The target is an HPt domain-containing protein from Oscillibacter.

Target sequence: MSELTDRLRAAGADMDGAMNRLVNDEELYATCFGYFMDDPLFAVLSAALDSEDYAAAFEAAHSLKGVAGNLGLTRLYQLCGGLVEPLRHGQPGNAHLSELYANLIEERDALKLLAGK

Starting minibinder sequence: GPKEVIAAIEKQVAKNQAVLDEMGGIPPSSMSPELKEAVRVLRNLQKKLKAFKETVKEQDRAGTADEEFFSFIYFYIRVAAKLIELIKKLRAQ

Predicted complex (target, then binder):
Amino acid sequence: MSELTDRLRAAGADMDGAMNRLVNDEELYATCFGYFMDDPLFAVLSAALDSEDYAAAFEAAHSLKGVAGNLGLTRLYQLCGGLVEPLRHGQPGNAHLSELYANLIEERDALKLLAGK
Amino acid sequence: GPKEVIAAIEKQVAKNQAVLDEMGGIPPSSMSPELKEAVRVLRNLQKKLKAFKETVKEQDRAGTADEEFFSFIYFYIRVAAKLIELIKKLRAQ
């Protein structure tokens, strides 16, 4: 029984969905969660946004969204989705990309703190 | 697409298996607790990658593409690579 999964469930994560996909392997989940919190795609996304490479930013955000969804991290999944939509066709218009990214990173950092790292 | 994902899985499964075969020749009593845990996690991840490959094959036959699942699979591949790096580091100690 993982303290991590208990803490994530209490914080609103979809642990039933995540455990179904991982066939109830809580230790594997915790390892994947730890690596995901430090996934290089977060830095790739930041760099793509800074350079206004919206195609690269879309790919990074879309990839992060897929991982977050499969790990049951519902709020992070929604935040990634909010960034994916304005980037989808490479023309974000008036979207506040810096604010959307900041919210995404704040949630990632909150998850790291909740997990004790 | 599905076929590219299957190929990526197969490539990583082969890399993982080579490491797991090597570690299988070492008595667990001669491994540090960290090394034993890393090998155990890689072995579990290997099982999941094999299962994911079968799921992607089913999606390919059905003509569907679950791109969020594919992103998750590529993430697993990155985790496997990191575990292999860790195992090599722990063995060098």
């Amino acid at each position: 029984m993982s303290e991590l999964t208990d803490r994530l469930r209490a914080a609103g994560a979809d642990m039933d969905g995540a455990m179904n996909r991982l066939v109830n392997d809580e230790e594997l989940y915790a390892t994947c969660f730890g690596y995901f919190m430090d996934d290089p795609l977060f830095a790739v996304l930041s760099a793509a946004l800074d350079s206004e490479d919206y195609a690269a930013a879309f790919e990074a955000a879309h990839s992060l969204k897929g991982v977050a969804g499969n790990l049951g991290l519902t709020r992070l999944y929604q935040l990634c989705g909010g960034l994916v939509e304005p980037l989808r066709h490479g023309q974000p218009g008036n979207a506040h990309l810096s604010e959307l990214y900041a919210n995404l990173i704040e949630e990632r950092d909150a998850l790291k703190l909740l997990a004790g790292k | 697409g599905p076929k590219e994902v299957i190929a990526a899985i197969e490539k990583q499964v082969a890399k993982n298996q080579a490491v797991l075969d090597e570690m299988g020749g070492i008595p667990p009593s001669s491994m540090s607790p960290e090394l034993k845990e890393a090998v155990r996690v890689l072995r579990n991840l290997q099982k999941k990658l094999k299962a994911f490959k079968e799921t992607v094959k089913e999606q390919d036959r059905a003509g569907t593409a679950d791109e969020e699942f594919f992103s998750f699979i590529y993430f697993y591949i990155r985790v496997a690579a990191k575990l292999i790096e860790l195992i090599k580091k722990l063995r060098a100690q």

The structures and binding effects described here, however plausible, are computed rather than measured.

The first variant has tyrosine in place of Glu67, a residue on the binder's third helix that only grazes the target's His62. Placed in the starting design, it leaves predicted binding where it was. The ring makes the same marginal contact, and the substitution is not kept.

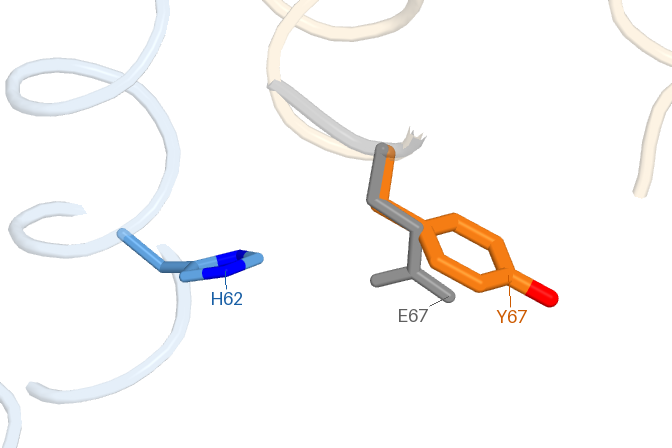
Tyrosine (orange) in place of Glu67 (gray), with the target's His62 (blue). Dashes in these pictures mark polar contacts in a single prediction; some don't hold up in repeat predictions, and the text doesn't count them.

Lysine in place of Tyr76 removes a third-helix ring that rests against the target's Leu22, Leu28 and Cys32. This pushes predicted binding sharply downward. Lysine reaches only Cys32, and its charge probably suits this nonpolar patch poorly. Tyrosine stays.

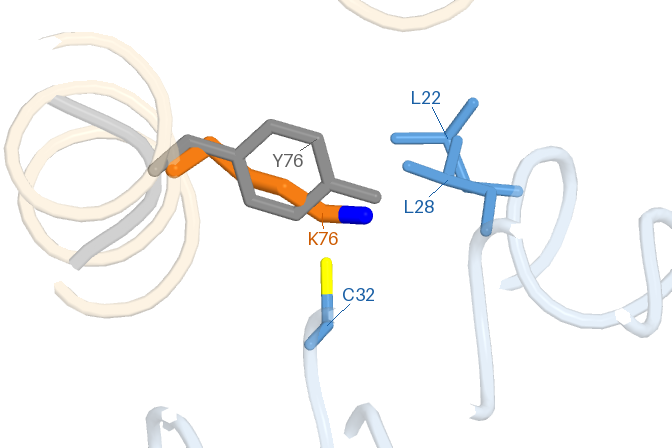
Lysine in place of Tyr76, with the target's Leu22, Leu28 and Cys32.

On the second helix, phenylalanine takes the place of Val41, which touches the target's Thr31. This variant is predicted to bind less strongly than the best design so far. The ring touches both Thr31 and the target's Glu27, but the binder's Tyr76 loses the target's Leu22, suggesting that the bulk disturbs nearby packing.

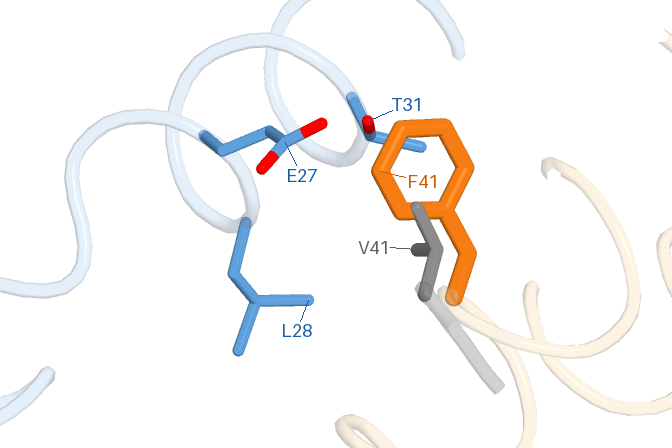
Phenylalanine in place of Val41, with the target's Glu27, Leu28 and Thr31.

Glutamine in place of Glu68 alters a third-helix residue that forms a salt bridge with the target's Lys65, lies against its Gly66 and Tyr77, and hydrogen-bonds to Tyr77 and, through the backbone, to Asn70. The substitution shifts predicted binding very unfavorably. Only the Gly66 contact survives, and the binder's Phe75 loses the target's Tyr35. Since glutamine is nearly the size of glutamate, the missing charge is the likely cause.

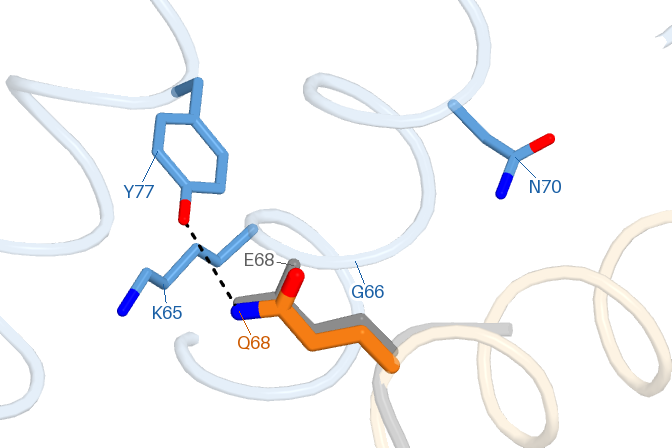
Glutamine in place of Glu68, with the target's Lys65, Gly66, Asn70 and Tyr77.

Valine in place of Met23 changes a first-helix position with no lasting target contact. Basically, predicted binding does not move. Valine also stays clear of the target and is not carried forward.

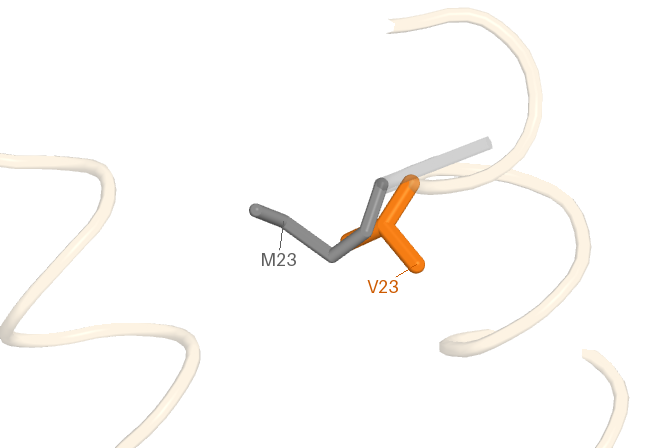
Valine in place of Met23, with no target residue near enough to show.

Valine in place of Arg40 removes a second-helix side chain that lies against the target's Glu27 and forms a salt bridge with it. In the model, this variant seems to bind about as strongly as the best design so far. Valine makes no lasting contact, and the binder's Glu68 loses its backbone hydrogen bond to the target's Asn70. Neither interaction appears essential, though arginine is retained.

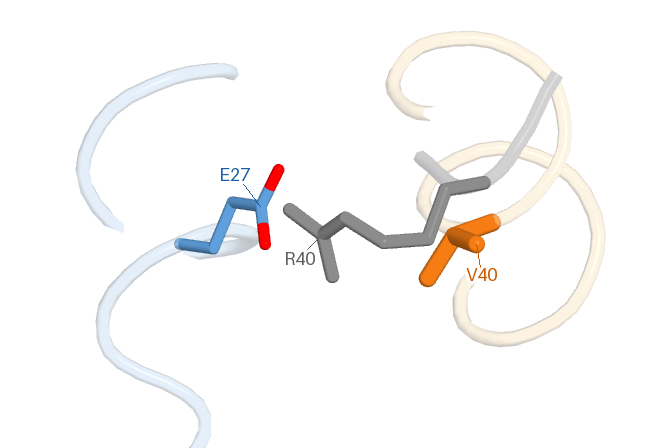
Valine in place of Arg40, with the target's Glu27.

Histidine in place of Val41 puts a polar ring where valine meets the target's Thr31. Introduced into the best design so far, it shifts predicted binding unfavorably. Histidine keeps that contact and adds a hydrogen bond to Thr31, while the binder's Arg78 loses the target's Leu41. As with phenylalanine, the ring may be too large for the site.

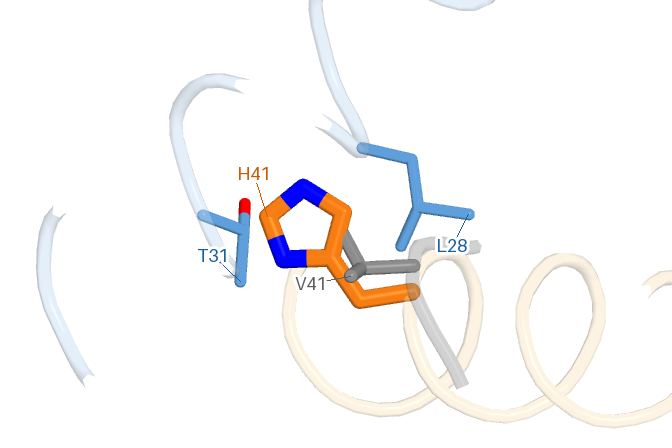
Histidine in place of Val41, with the target's Leu28 and Thr31.

Glutamate in place of Phe75 replaces a third-helix ring nestled among the target's Cys32, Tyr35, Phe36 and Val67. This drives predicted binding far downward. The complex cannot be modelled reliably, so the new contacts are unknown, but burying a carboxylate among such hydrophobic residues would probably be costly.

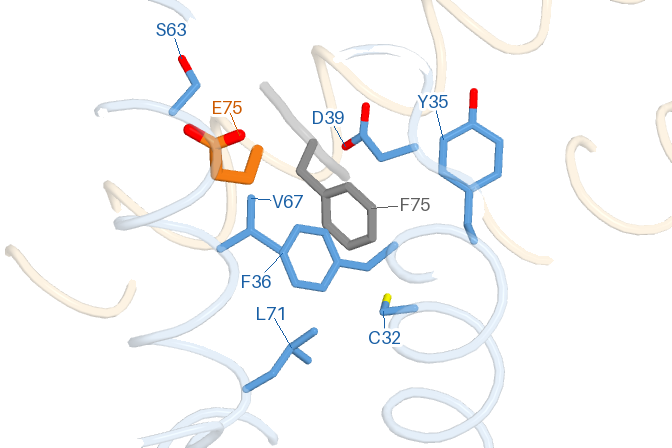
Glutamate in place of Phe75, with target residues including Cys32, Tyr35, Phe36 and Val67.

Asparagine in place of Glu68 shortens and neutralizes the partner of the target's Lys65 and Tyr77. The variant is expected to bind less strongly than the best design so far. Like glutamine, asparagine touches only the target's Gly66, which again points to a need for the carboxylate.

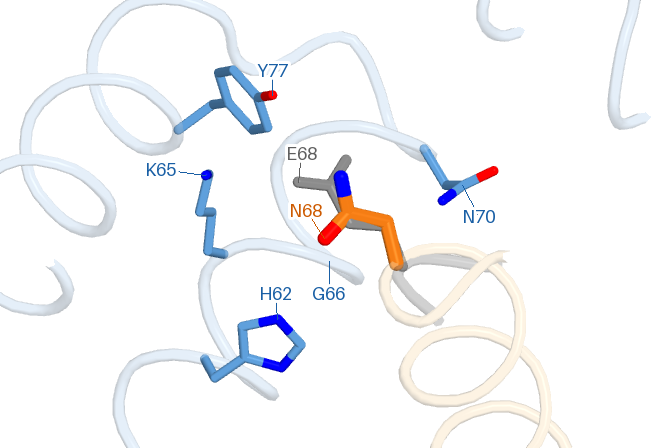
Asparagine in place of Glu68, with the target's His62, Lys65, Gly66, Asn70 and Tyr77.

Methionine in place of Leu83 changes a third-helix contact with the target's Tyr35. The substitution shifts computed binding unfavorably. Methionine touches the same tyrosine, so the contacts do not explain the decline.

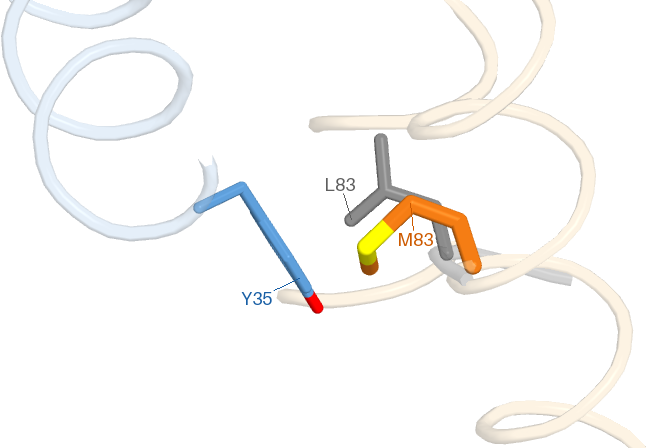
Methionine in place of Leu83, with the target's Tyr35.

Valine in place of Phe75 offers a smaller hydrophobic group where the ring meets the target's Cys32, Tyr35, Phe36 and Val67. Predicted binding falls steeply. No dependable bound arrangement emerges, but the result suggests that this site needs size as well as nonpolar character. The starting design remains the best so far.

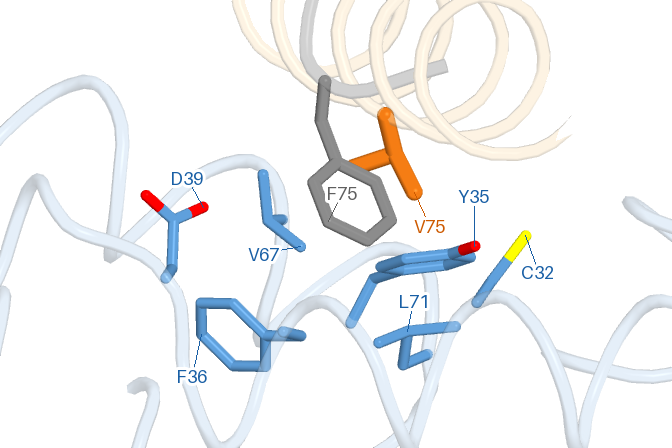
Valine in place of Phe75, with target residues including Cys32, Tyr35, Phe36 and Val67.

Lysine in place of Glu37 reverses a second-helix charge that sits close to the target's Glu27. This variant is predicted to bind more strongly than the best design so far. Lysine lies against Glu27 without a salt bridge, so relief of repulsion is a plausible reason. The binder's Val41 and Val79 also gain contact with the target's Glu27 and Cys32, respectively, while its Lys48 loses the target's Leu28. Lys37 is carried forward.

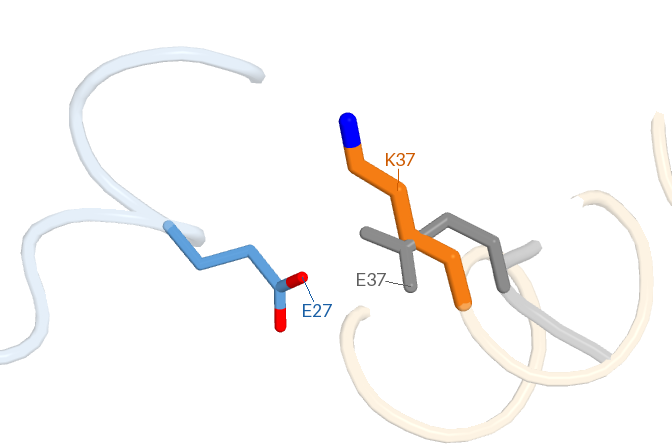
Lysine in place of Glu37, with the target's Glu27.

Valine in place of Phe75 recurs in the Lys37 design, removing the ring from among the target's Cys32, Tyr35, Phe36 and Val67. It shifts predicted binding very unfavorably. Valine reaches only Val67, apparently leaving the site underfilled. The binder's Lys48 regains the target's Leu28, but binder residues Phe69 and Leu83 lose the target's Arg21 and Tyr35, respectively.

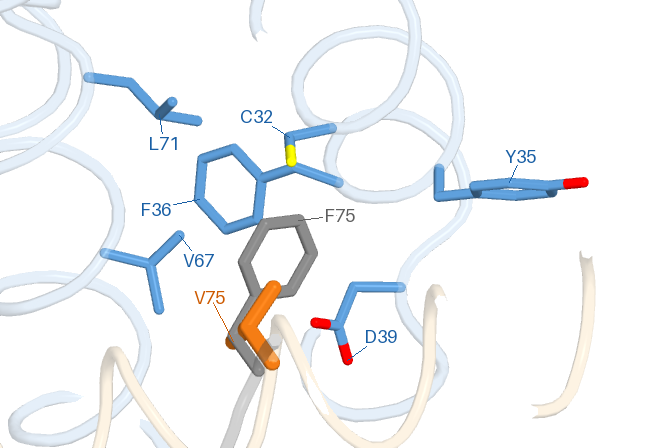
Valine in place of Phe75, with the target's Cys32, Tyr35, Phe36, Asp39, Val67 and Leu71.

Tryptophan in place of Phe72 enlarges a third-helix ring that lies against the target's Val67, Asn70 and Leu71. Basically, this pushes predicted binding neither up nor down. Tryptophan keeps the same partners, which may explain the tolerance. Elsewhere, the binder's Glu67 settles against the target's His62, while binder residues Lys48, Phe69 and Tyr76 lose contacts along the target's Arg21 to Val23. Phenylalanine stays.

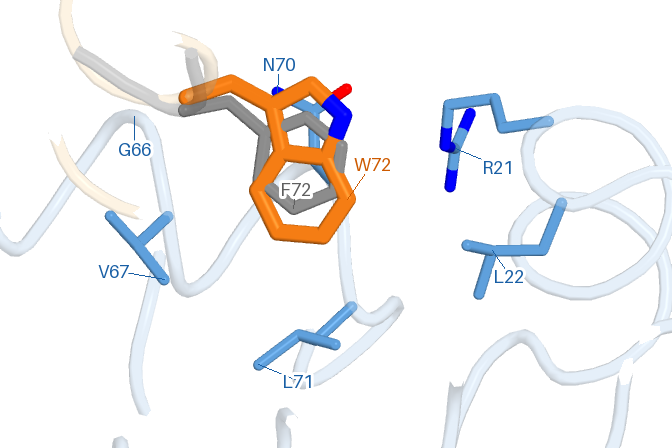
Tryptophan in place of Phe72, with target residues including Val67, Asn70 and Leu71.

Tryptophan in place of Glu68 sets a large ring where the acid engages the target's Lys65, Gly66 and Tyr77. In the model, the variant seems to bind less strongly than the best design so far. The ring covers the target's Gly66, Gly69 and Asn70, but this apparently cannot replace the salt bridge and the hydrogen bond to Tyr77. Among other shifts, the binder's Phe75 loses the target's Tyr35.

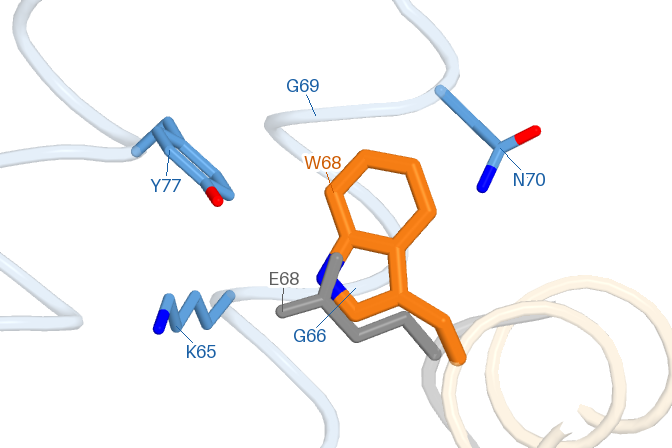
Tryptophan in place of Glu68, with the target's Lys65, Gly66, Gly69, Asn70 and Tyr77.

Arginine in place of Lys48 preserves the charge of a second-helix residue now touching the target's Leu22 and Val23. Placed in the best design so far, it shifts predicted binding favorably. Arginine holds both contacts and also reaches the target's Leu28. This broader packing may outweigh two losses: the hydrogen bond from the binder's Asn44 to the target's Asp25, and the contact of the binder's Tyr76 with Leu22. Arg48 is carried forward.

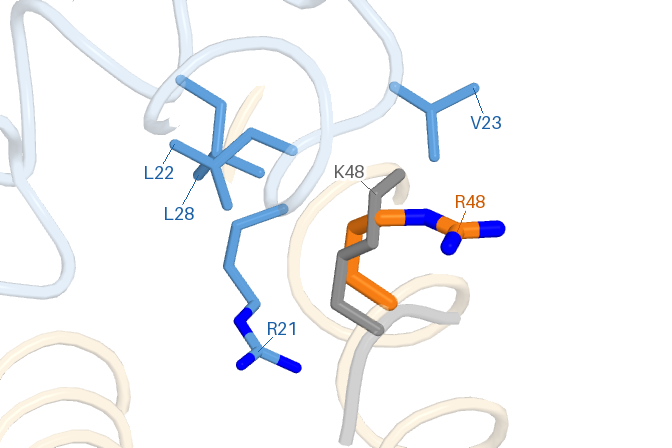
Arginine in place of Lys48, with the target's Arg21, Leu22, Val23 and Leu28.

Methionine in place of Arg40 removes that residue's salt bridge with the target's Glu27. Predicted binding stays essentially level. Methionine only brushes Glu27, but the binder's Lys37 now forms a salt bridge with it, perhaps compensating. The substitution is not kept.

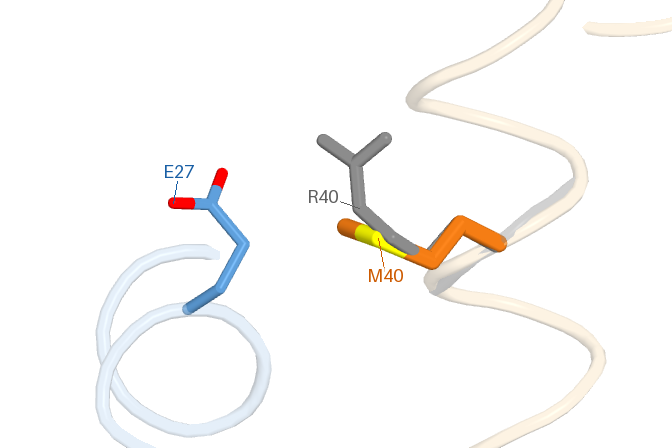
Methionine in place of Arg40, with the target's Glu27.

The best design overall has lysine in place of Glu37 and arginine in place of Lys48. Its interface is modelled with confidence, and it is predicted to bind far more strongly than the starting design.

Final sequence: GPKEVIAAIEKQVAKNQAVLDEMGGIPPSSMSPELKKAVRVLRNLQKRLKAFKETVKEQDRAGTADEEFFSFIYFYIRVAAKLIELIKKLRAQ

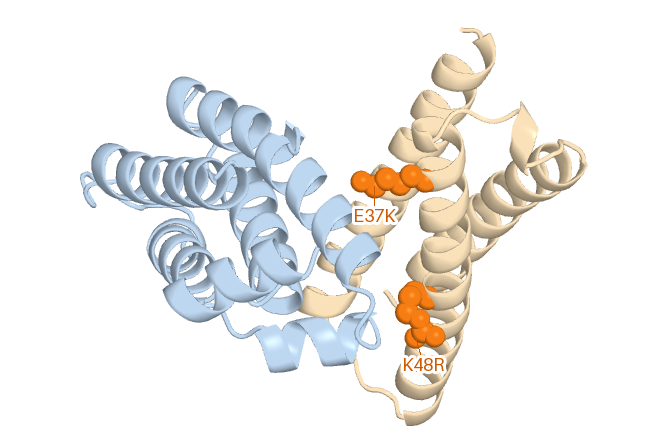
The final complex, with the target in pale blue, the binder in pale orange and the binder's Lys37 and Arg48 as orange spheres.

Against this target, the predictions favor a binder anchored by its third helix: phenylalanine at 75 among the target's Cys32, Tyr35, Phe36 and Val67, tyrosine at 76 against the target's Leu28 and Cys32, and glutamate at 68 paired with the target's Lys65 and Tyr77. Binder position 72 accepts phenylalanine or tryptophan, and leucine is preferred to methionine at 83. On the second helix, they favor a compact valine at 41, lysine at 37 beside the target's Glu27, and the long reach of arginine at 48. Binder positions 23, 40 and 67 tolerate the substitutions tried. The predictions argue against an acid at 37, a ring at 41, an uncharged residue at 68, a small or acidic one at 75, and lysine at 76.